Researcher: The target is an Hpt domain-containing protein from Sinomicrobium: MPYSLEKLEELSDGDRDFITSVVSVFVEETPADMKELEQAVQTGDFDAIYRHAHKIKPNVDLLGMEETTSLIRVLETKAKEHTDISGIKGMYAEVKEQIREVITELKTDFAL

The starting antibody Fv, numbered sequentially along each chain, is: VH: QITLKESGPTLVKPTQTLTLTCTVSGFSLTRYAVHWIRQPPGKALEWLGVISTLDSTNYNAAFMSRLTITKDNSKNQVVLTMNNMDPVDTATYYCAREDRGSGAFDYWGQGTLVTVSS VL: DIQMTQSPSSLSASVGDRVTITCKASQDIDDELAWYQQKPGKAPKLLIYDASKRATGVPDRFSGSGYGTDFTFTISSLQPEDIATYFCQQVLMLPYTFGQGTKLEIK

Folding the sequences together gives this model.
Amino acid sequence: MPYSLEKLEELSDGDRDFITSVVSVFVEETPADMKELEQAVQTGDFDAIYRHAHKIKPNVDLLGMEETTSLIRVLETKAKEHTDISGIKGMYAEVKEQIREVITELKTDFAL
Amino acid sequence: QITLKESGPTLVKPTQTLTLTCTVSGFSLTRYAVHWIRQPPGKALEWLGVISTLDSTNYNAAFMSRLTITKDNSKNQVVLTMNNMDPVDTATYYCAREDRGSGAFDYWGQGTLVTVSS
Amino acid sequence: DIQMTQSPSSLSASVGDRVTITCKASQDIDDELAWYQQKPGKAPKLLIYDASKRATGVPDRFSGSGYGTDFTFTISSLQPEDIATYFCQQVLMLPYTFGQGTKLEIK
């Protein structure tokens, strides 16, 4: 499974309406957040890269996307240090693909 | 072999409730969402709604007050119920499977023409 | 809702011709677009998904391109069996919406 509801279920005590609301917001808003991150990566704007990565990170973590979360943490750290734009671009590409897959799966699973 | 087949009445009187059953084979309703789409004669396709792998539903706002989609995973059946039928609801009704990778409808039923007439 | 506008509404072409149909979305849908073929009295058949990828078993003469709001569907060399109506569909968000269709006829 490219995502897990375990953390959301624990946080919400199994409240299906709460889980659905969180998932709906992720599906609706994360694509725009990813486009902002992509633009920052393309221009090499480290401060913007950090800000957008930092915004996205807790949401992917809540959905149990462990590899994606780890990649975002490293990408965020490099951006804060203003280093390794080539490494940031590579990690961004992986994060983008993993988030696209999860959004597709969530739309199917939650009728979004 | 993946198949979907719509079954139910082909003639319905105004104000009556339409119930159509989509029977699926070759895939699990716990892994693929099934949508209902209709096509009035000579007109474009209209999306009606979906029931998801997790039993969540989403309905076209234009039909939301009259439309219910349910399913039984063990019977491989998805059921469309549409209340208060009107002659403008005359259409061919399709069920279709949503592909998990693309979101497109990769398999469709043959469709069933439902005529709403006095 | 995302409105899909197809052009042209109908098209007449000869066997062997290159046929192009366009579809415009009312907002950015990235590559979340599908193309379908519908022959008279039949259900639609998926030809193209993700704007440019051919579904299994679809002949190479069918192709798609585009990203964002403007999309193109092409038949590179029209065959007699390609007489049909062609529809685009956005799959970015519910409600899924369809173009009004392009009726393709052979001269």

Modeller: All structures and outcomes here are computed from models of the interface, and none is measured.

Researcher: What does light L94P do?

Modeller: Predicted affinity is about unchanged, so the starting design remains the template. Leucine in this CDR-L3 position rests against target L112, and so does proline. Light Y96 also gains a hydrogen bond to the backbone of target L112, but it brings no net benefit.

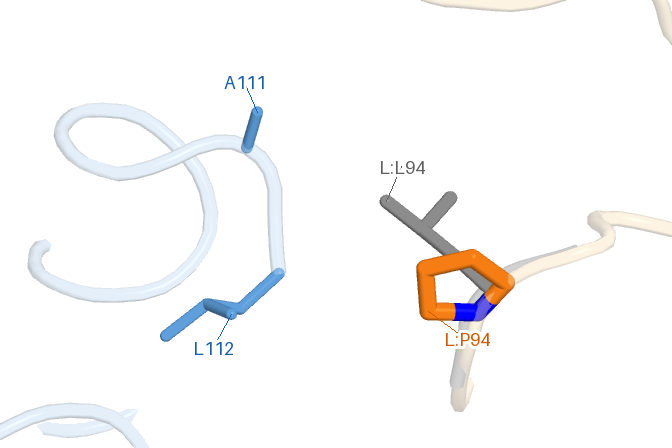
Light L94P is shown with the old side chain in gray, the new one in orange, and target A111 and L112 in blue. Here and below, any dashes link polar atoms that lie close in one sampled model; the text goes by what most predictions agree on, which may be fewer bonds.

Researcher: And heavy R100K, in CDR-H3?

Modeller: This variant is predicted to bind far worse. The arginine forms salt bridges with target E105 and D109 and lies against target T108, while the lysine variant cannot be placed reliably. Lysine keeps the positive charge, so the site probably also needs arginine's broad guanidinium group, which more readily spans two carboxylates.

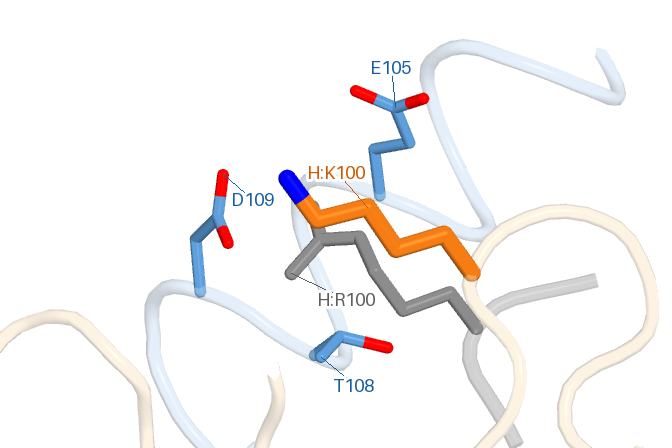
Heavy R100K is shown with target E105, T108 and D109.

Researcher: How does heavy L54N fare?

Modeller: Predicted affinity falls sharply. This CDR-H2 leucine makes a backbone-to-backbone hydrogen bond with target D109 and nestles against target D109 and F110. The variant's pose is uncertain, but asparagine could in principle make the same backbone bond, which suggests that the hydrophobic side chain matters.

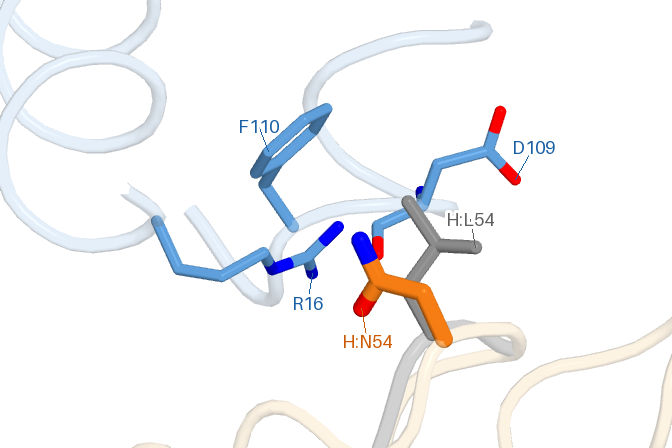
Heavy L54N is overlaid on the template's pose, with target R16, D109 and F110.

Researcher: What about heavy R100Q?

Modeller: It is expected to reduce affinity greatly. Glutamine can donate hydrogen bonds, but being neutral, it cannot replace the salt bridges to target E105 and D109. That is a likely cause, although the model gives no dependable view of the new contacts.

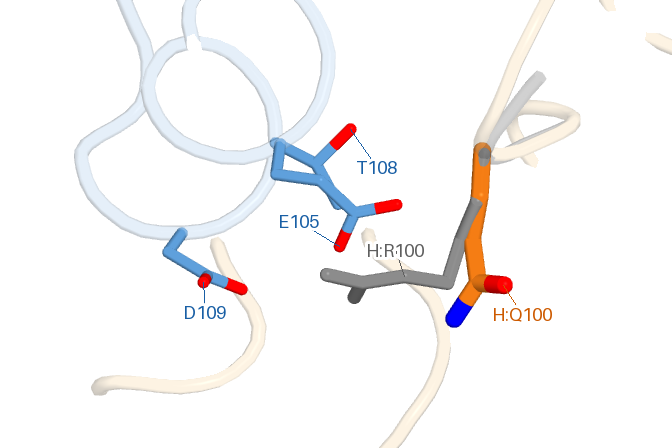
Heavy R100Q is superimposed on the template's pose beside target E105, T108 and D109.

Researcher: What happens with heavy S52T?

Modeller: The substitution is computed to be strongly unfavorable. The CDR-H2 serine hydrogen-bonds to the backbone of target D109 and fits against target D109, F110 and A111. With threonine, no clear binding arrangement emerges. Since the hydroxyl is retained, the added methyl group may be crowding a tight spot.

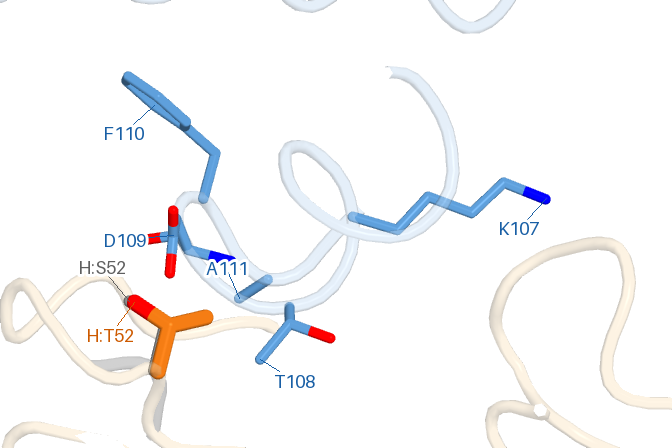
Heavy S52T is laid onto the template's pose, with target residues K107 through A111.

Researcher: And light L92F, in CDR-L3?

Modeller: It is predicted to bind worse. Leucine hydrogen-bonds to target K107 through its backbone, so that contact does not directly explain a side-chain preference. The aromatic ring might disturb the loop, but the variant's geometry is too uncertain to tell.

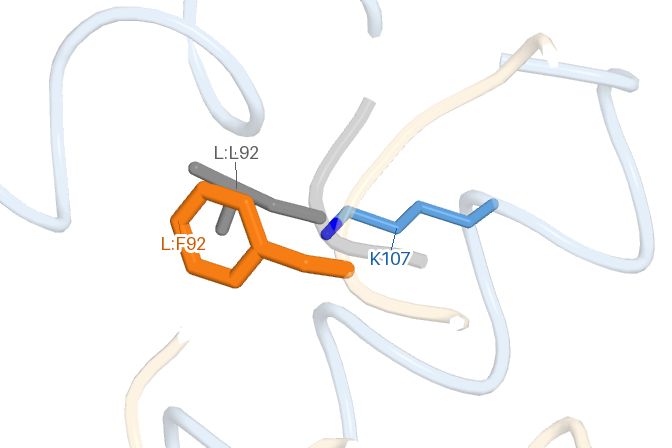
Light L92F appears beside target K107.

Researcher: What does heavy R100E give?

Modeller: A large fall in predicted affinity. The arginine pairs with target E105 and D109, and glutamate would bring a negative charge to those acidic residues. Repulsion is a reasonable inference, though there is no trustworthy pose to confirm it.

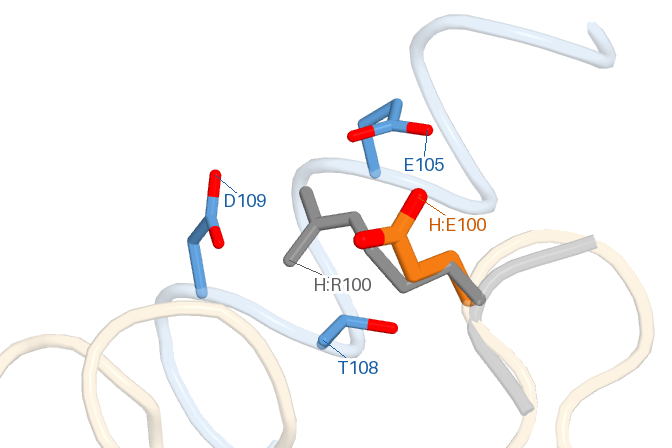
Heavy R100E is overlaid on the template's pose near target E105, T108 and D109.

Researcher: How about light L94I?

Modeller: Predicted affinity falls. Leucine lies against target L112, whereas the isoleucine variant has no well-defined placement. Branching next to the backbone may fit poorly here. Proline is tolerated and this equally large isomer of leucine is not, so shape seems to count for more than hydrophobicity alone.

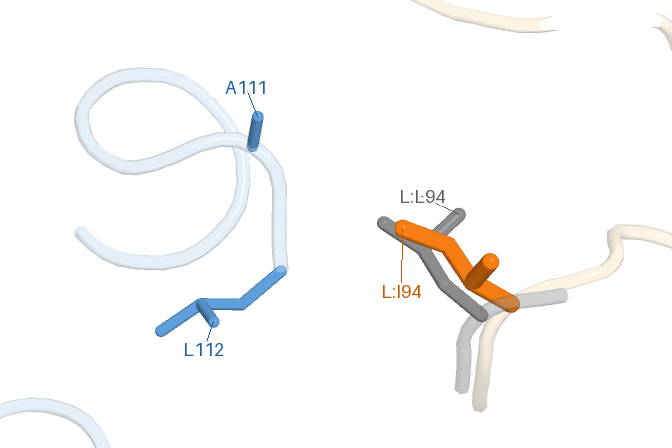
Light L94I is shown with target A111 and L112.

Researcher: And heavy R100A?

Modeller: It is predicted to bind much worse, and its pose is unresolved. Alanine has neither the charge to pair with target E105 and D109 nor arginine's reach along target T108. Together with lysine, glutamine and glutamate, it points to a need for both the charge and the shape of arginine.

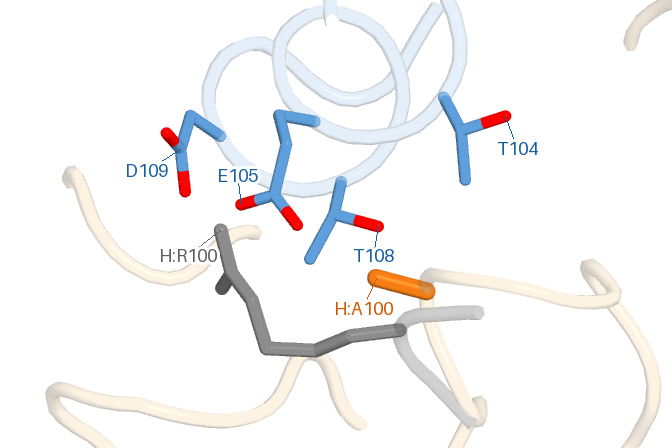
Heavy R100A is superimposed on the template's pose, with target T104, E105, T108 and D109.

Researcher: What is the effect of heavy G101S?

Modeller: It is computed to be highly unfavorable. This CDR-H3 glycine only grazes target T104, and the variant yields no reliable contacts, so the interface does not explain the size of the loss. The loop may need a backbone conformation that glycine adopts more easily.

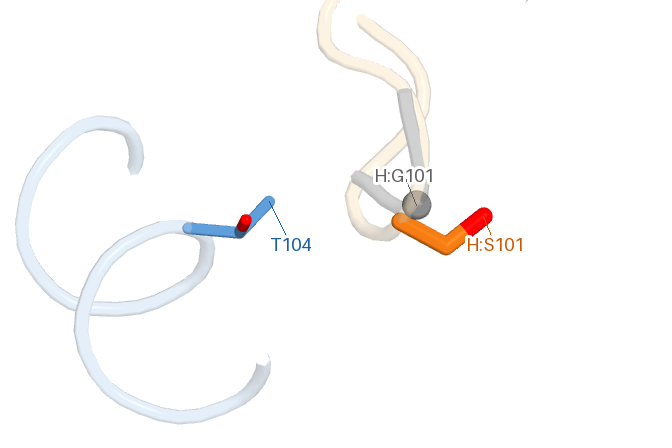
Heavy G101S appears next to target T104.

Researcher: What about heavy S52G?

Modeller: Predicted affinity rises greatly, and this variant becomes the template. Glycine gives up serine's hydrogen bond to the target D109 backbone and only brushes target T108, D109 and A111. However, neighboring heavy T53 gains a backbone-to-backbone hydrogen bond with target T108. Removing the side chain probably lets the two main chains settle together, which also fits the poor result with the larger threonine.

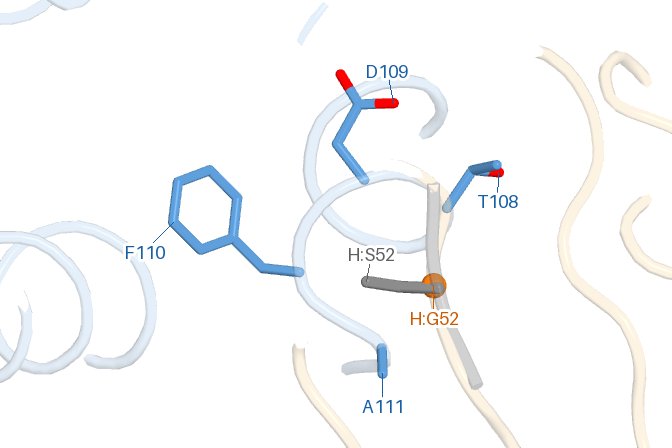
Heavy S52G is shown with target T108, D109, F110 and A111.

Researcher: How does heavy S56N do on that template?

Modeller: It is expected to enhance affinity, and it is carried forward with heavy G52. The CDR-H2 serine simply rests on target F110. Asparagine keeps that contact and adds hydrogen bonds to target R16 and T20, while the backbone of heavy L54 also gains one to target R16. The longer amide side chain apparently reaches polar partners on the helix that serine cannot.

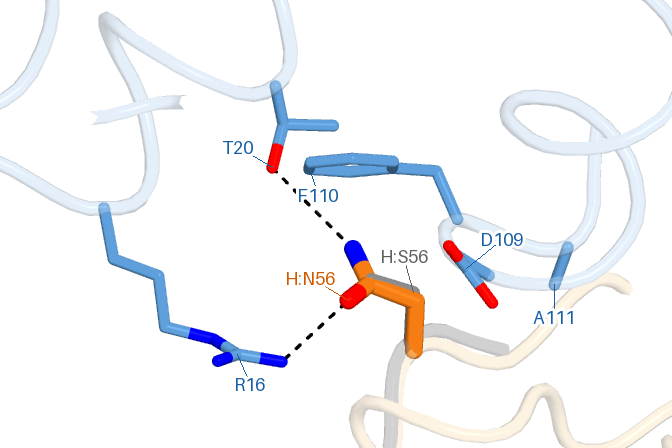
Heavy S56N is shown among target R16, T20, D109, F110 and A111.

Researcher: And heavy T53Y?

Modeller: That variant is predicted to bind far worse. In the template, this CDR-H2 threonine hydrogen-bonds to target D109 as well as pairing with the backbone of target T108. Where the tyrosine variant sits is unclear. Its ring carries the hydroxyl much farther out and may obstruct the close approach of the backbones.

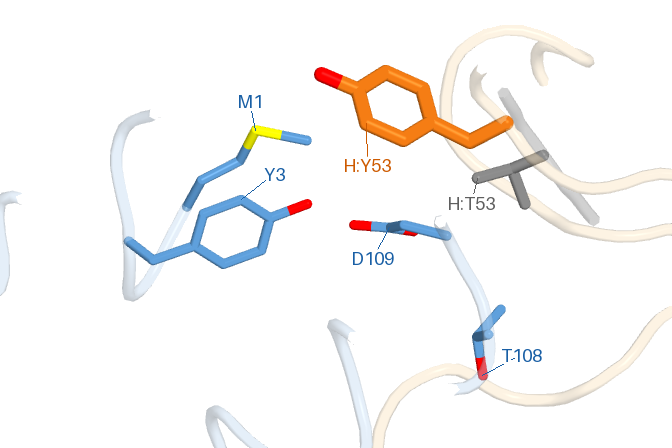
Heavy T53Y appears with target M1, Y3, T108 and D109.

Researcher: What does heavy G103L do?

Modeller: It is computed to be favorable, and it joins heavy G52 and N56 in the template. Glycine at this CDR-H3 position has no consistent contact with the target, whereas leucine packs against target T104 and K107. Both are polar residues, but threonine's methyl group and lysine's hydrocarbon stem offer nonpolar surface that leucine plausibly covers.

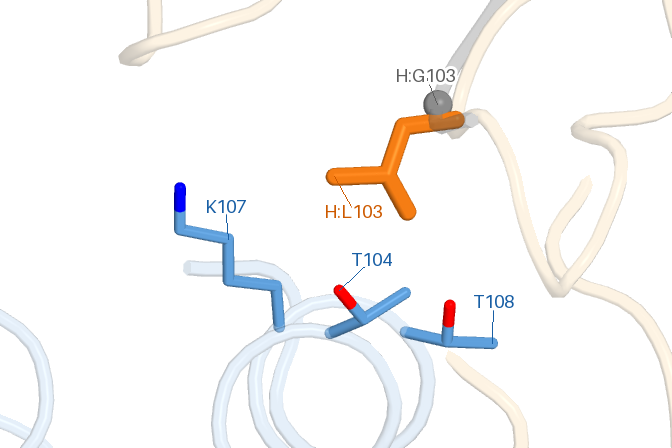
Heavy G103L is shown with target T104, K107 and T108.

Researcher: What happens with heavy L54D?

Modeller: Predicted affinity drops steeply. The leucine now has backbone hydrogen bonds to target R16 and D109, besides its packing against target D109 and F110. The aspartate variant cannot be positioned with confidence. Like asparagine, it probably sacrifices hydrophobic contact, and its charge may also repel target D109.

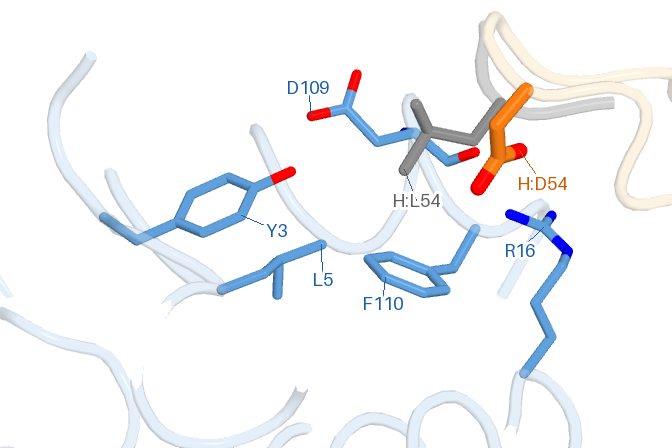
Heavy L54D is laid onto the template's pose, with target Y3, L5, R16, D109 and F110.

Researcher: And light L92I?

Modeller: It is predicted to bind about as well, so the template keeps leucine. Isoleucine preserves the backbone hydrogen bond to target K107. Given the result with phenylalanine on the starting design, the position seems to accept a similarly sized aliphatic residue more readily than an aromatic ring.

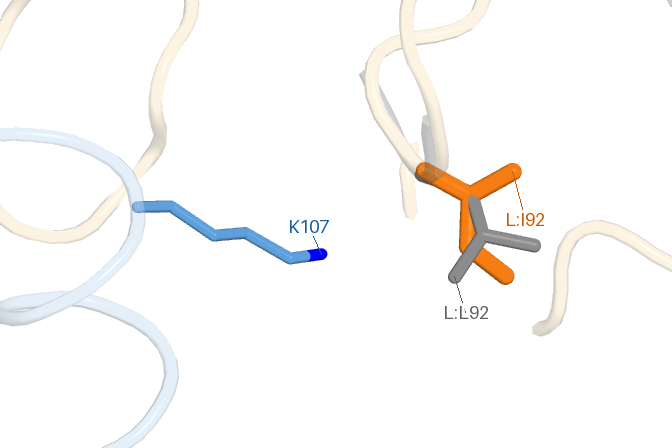
Light L92I appears beside target K107.

Researcher: What about light D31T, in CDR-L1?

Modeller: Predicted affinity holds roughly steady, and the template is unchanged. The aspartate forms a salt bridge with the target's own R100, while threonine makes no lasting contact. The bridge between light D30 and target K35 disappears too. These pairs may contribute little overall, perhaps because water solvates the separate charges nearly as well.

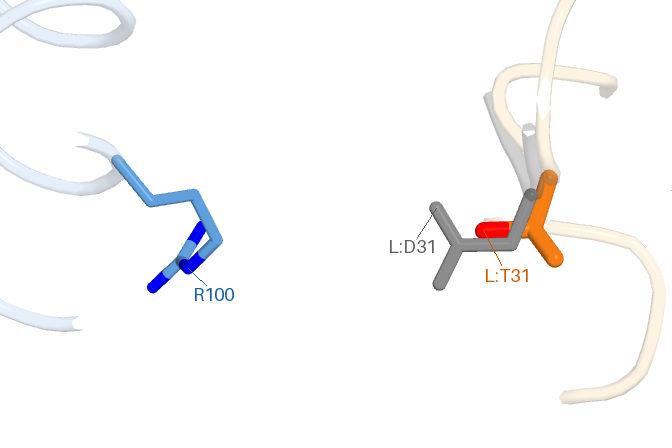
Light D31T is shown with target R100.

Researcher: Which design comes out best overall?

Modeller: The one with heavy S52G, S56N and G103L. It is predicted to bind far better than the start, and its interface is modelled with confidence. Its sequence is: VH: QITLKESGPTLVKPTQTLTLTCTVSGFSLTRYAVHWIRQPPGKALEWLGVIGTLDNTNYNAAFMSRLTITKDNSKNQVVLTMNNMDPVDTATYYCAREDRGSLAFDYWGQGTLVTVSS VL: DIQMTQSPSSLSASVGDRVTITCKASQDIDDELAWYQQKPGKAPKLLIYDASKRATGVPDRFSGSGYGTDFTFTISSLQPEDIATYFCQQVLMLPYTFGQGTKLEIK

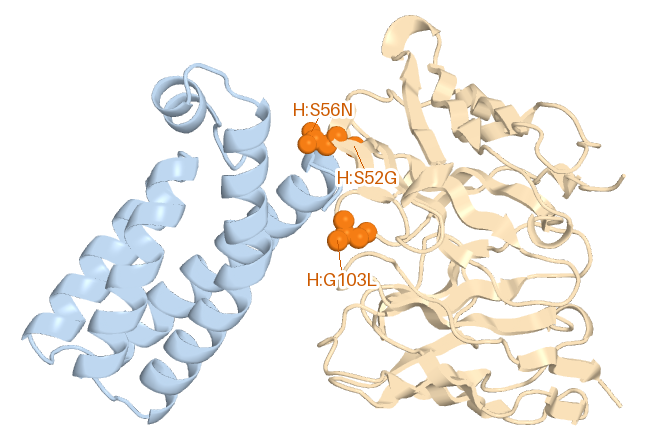
The whole final complex is shown with the target in pale blue, the binder in pale orange, and the side chains that differ from the start as orange spheres.

Researcher: So what does this target want from a binder?

Modeller: The predictions favor a close fit along target T104 to L112, carried mainly by the heavy chain. In CDR-H2, they favor glycine at heavy 52, threonine at heavy 53 to bond with target T108 and D109, and hydrophobic leucine at heavy 54 against target F110. Asparagine at heavy 56 extends the interface to target R16 and T20. In CDR-H3, they favor arginine at heavy 100 for target E105 and D109, glycine at heavy 101, and leucine at heavy 103 against target T104 and K107. Heavy V50 and N58 contact target A111, and heavy E98 bonds to target T108, but no variant tests them.

On the light chain, leucine or isoleucine suits position 92, leucine or proline suits position 94, and the salt bridge from position 31 appears dispensable. The predictions argue against phenylalanine at light 92 and isoleucine at light 94. They weigh most heavily against replacing heavy R100, even with lysine, putting asparagine or aspartate at heavy 54, or adding bulk at heavy 52, 53 or 101.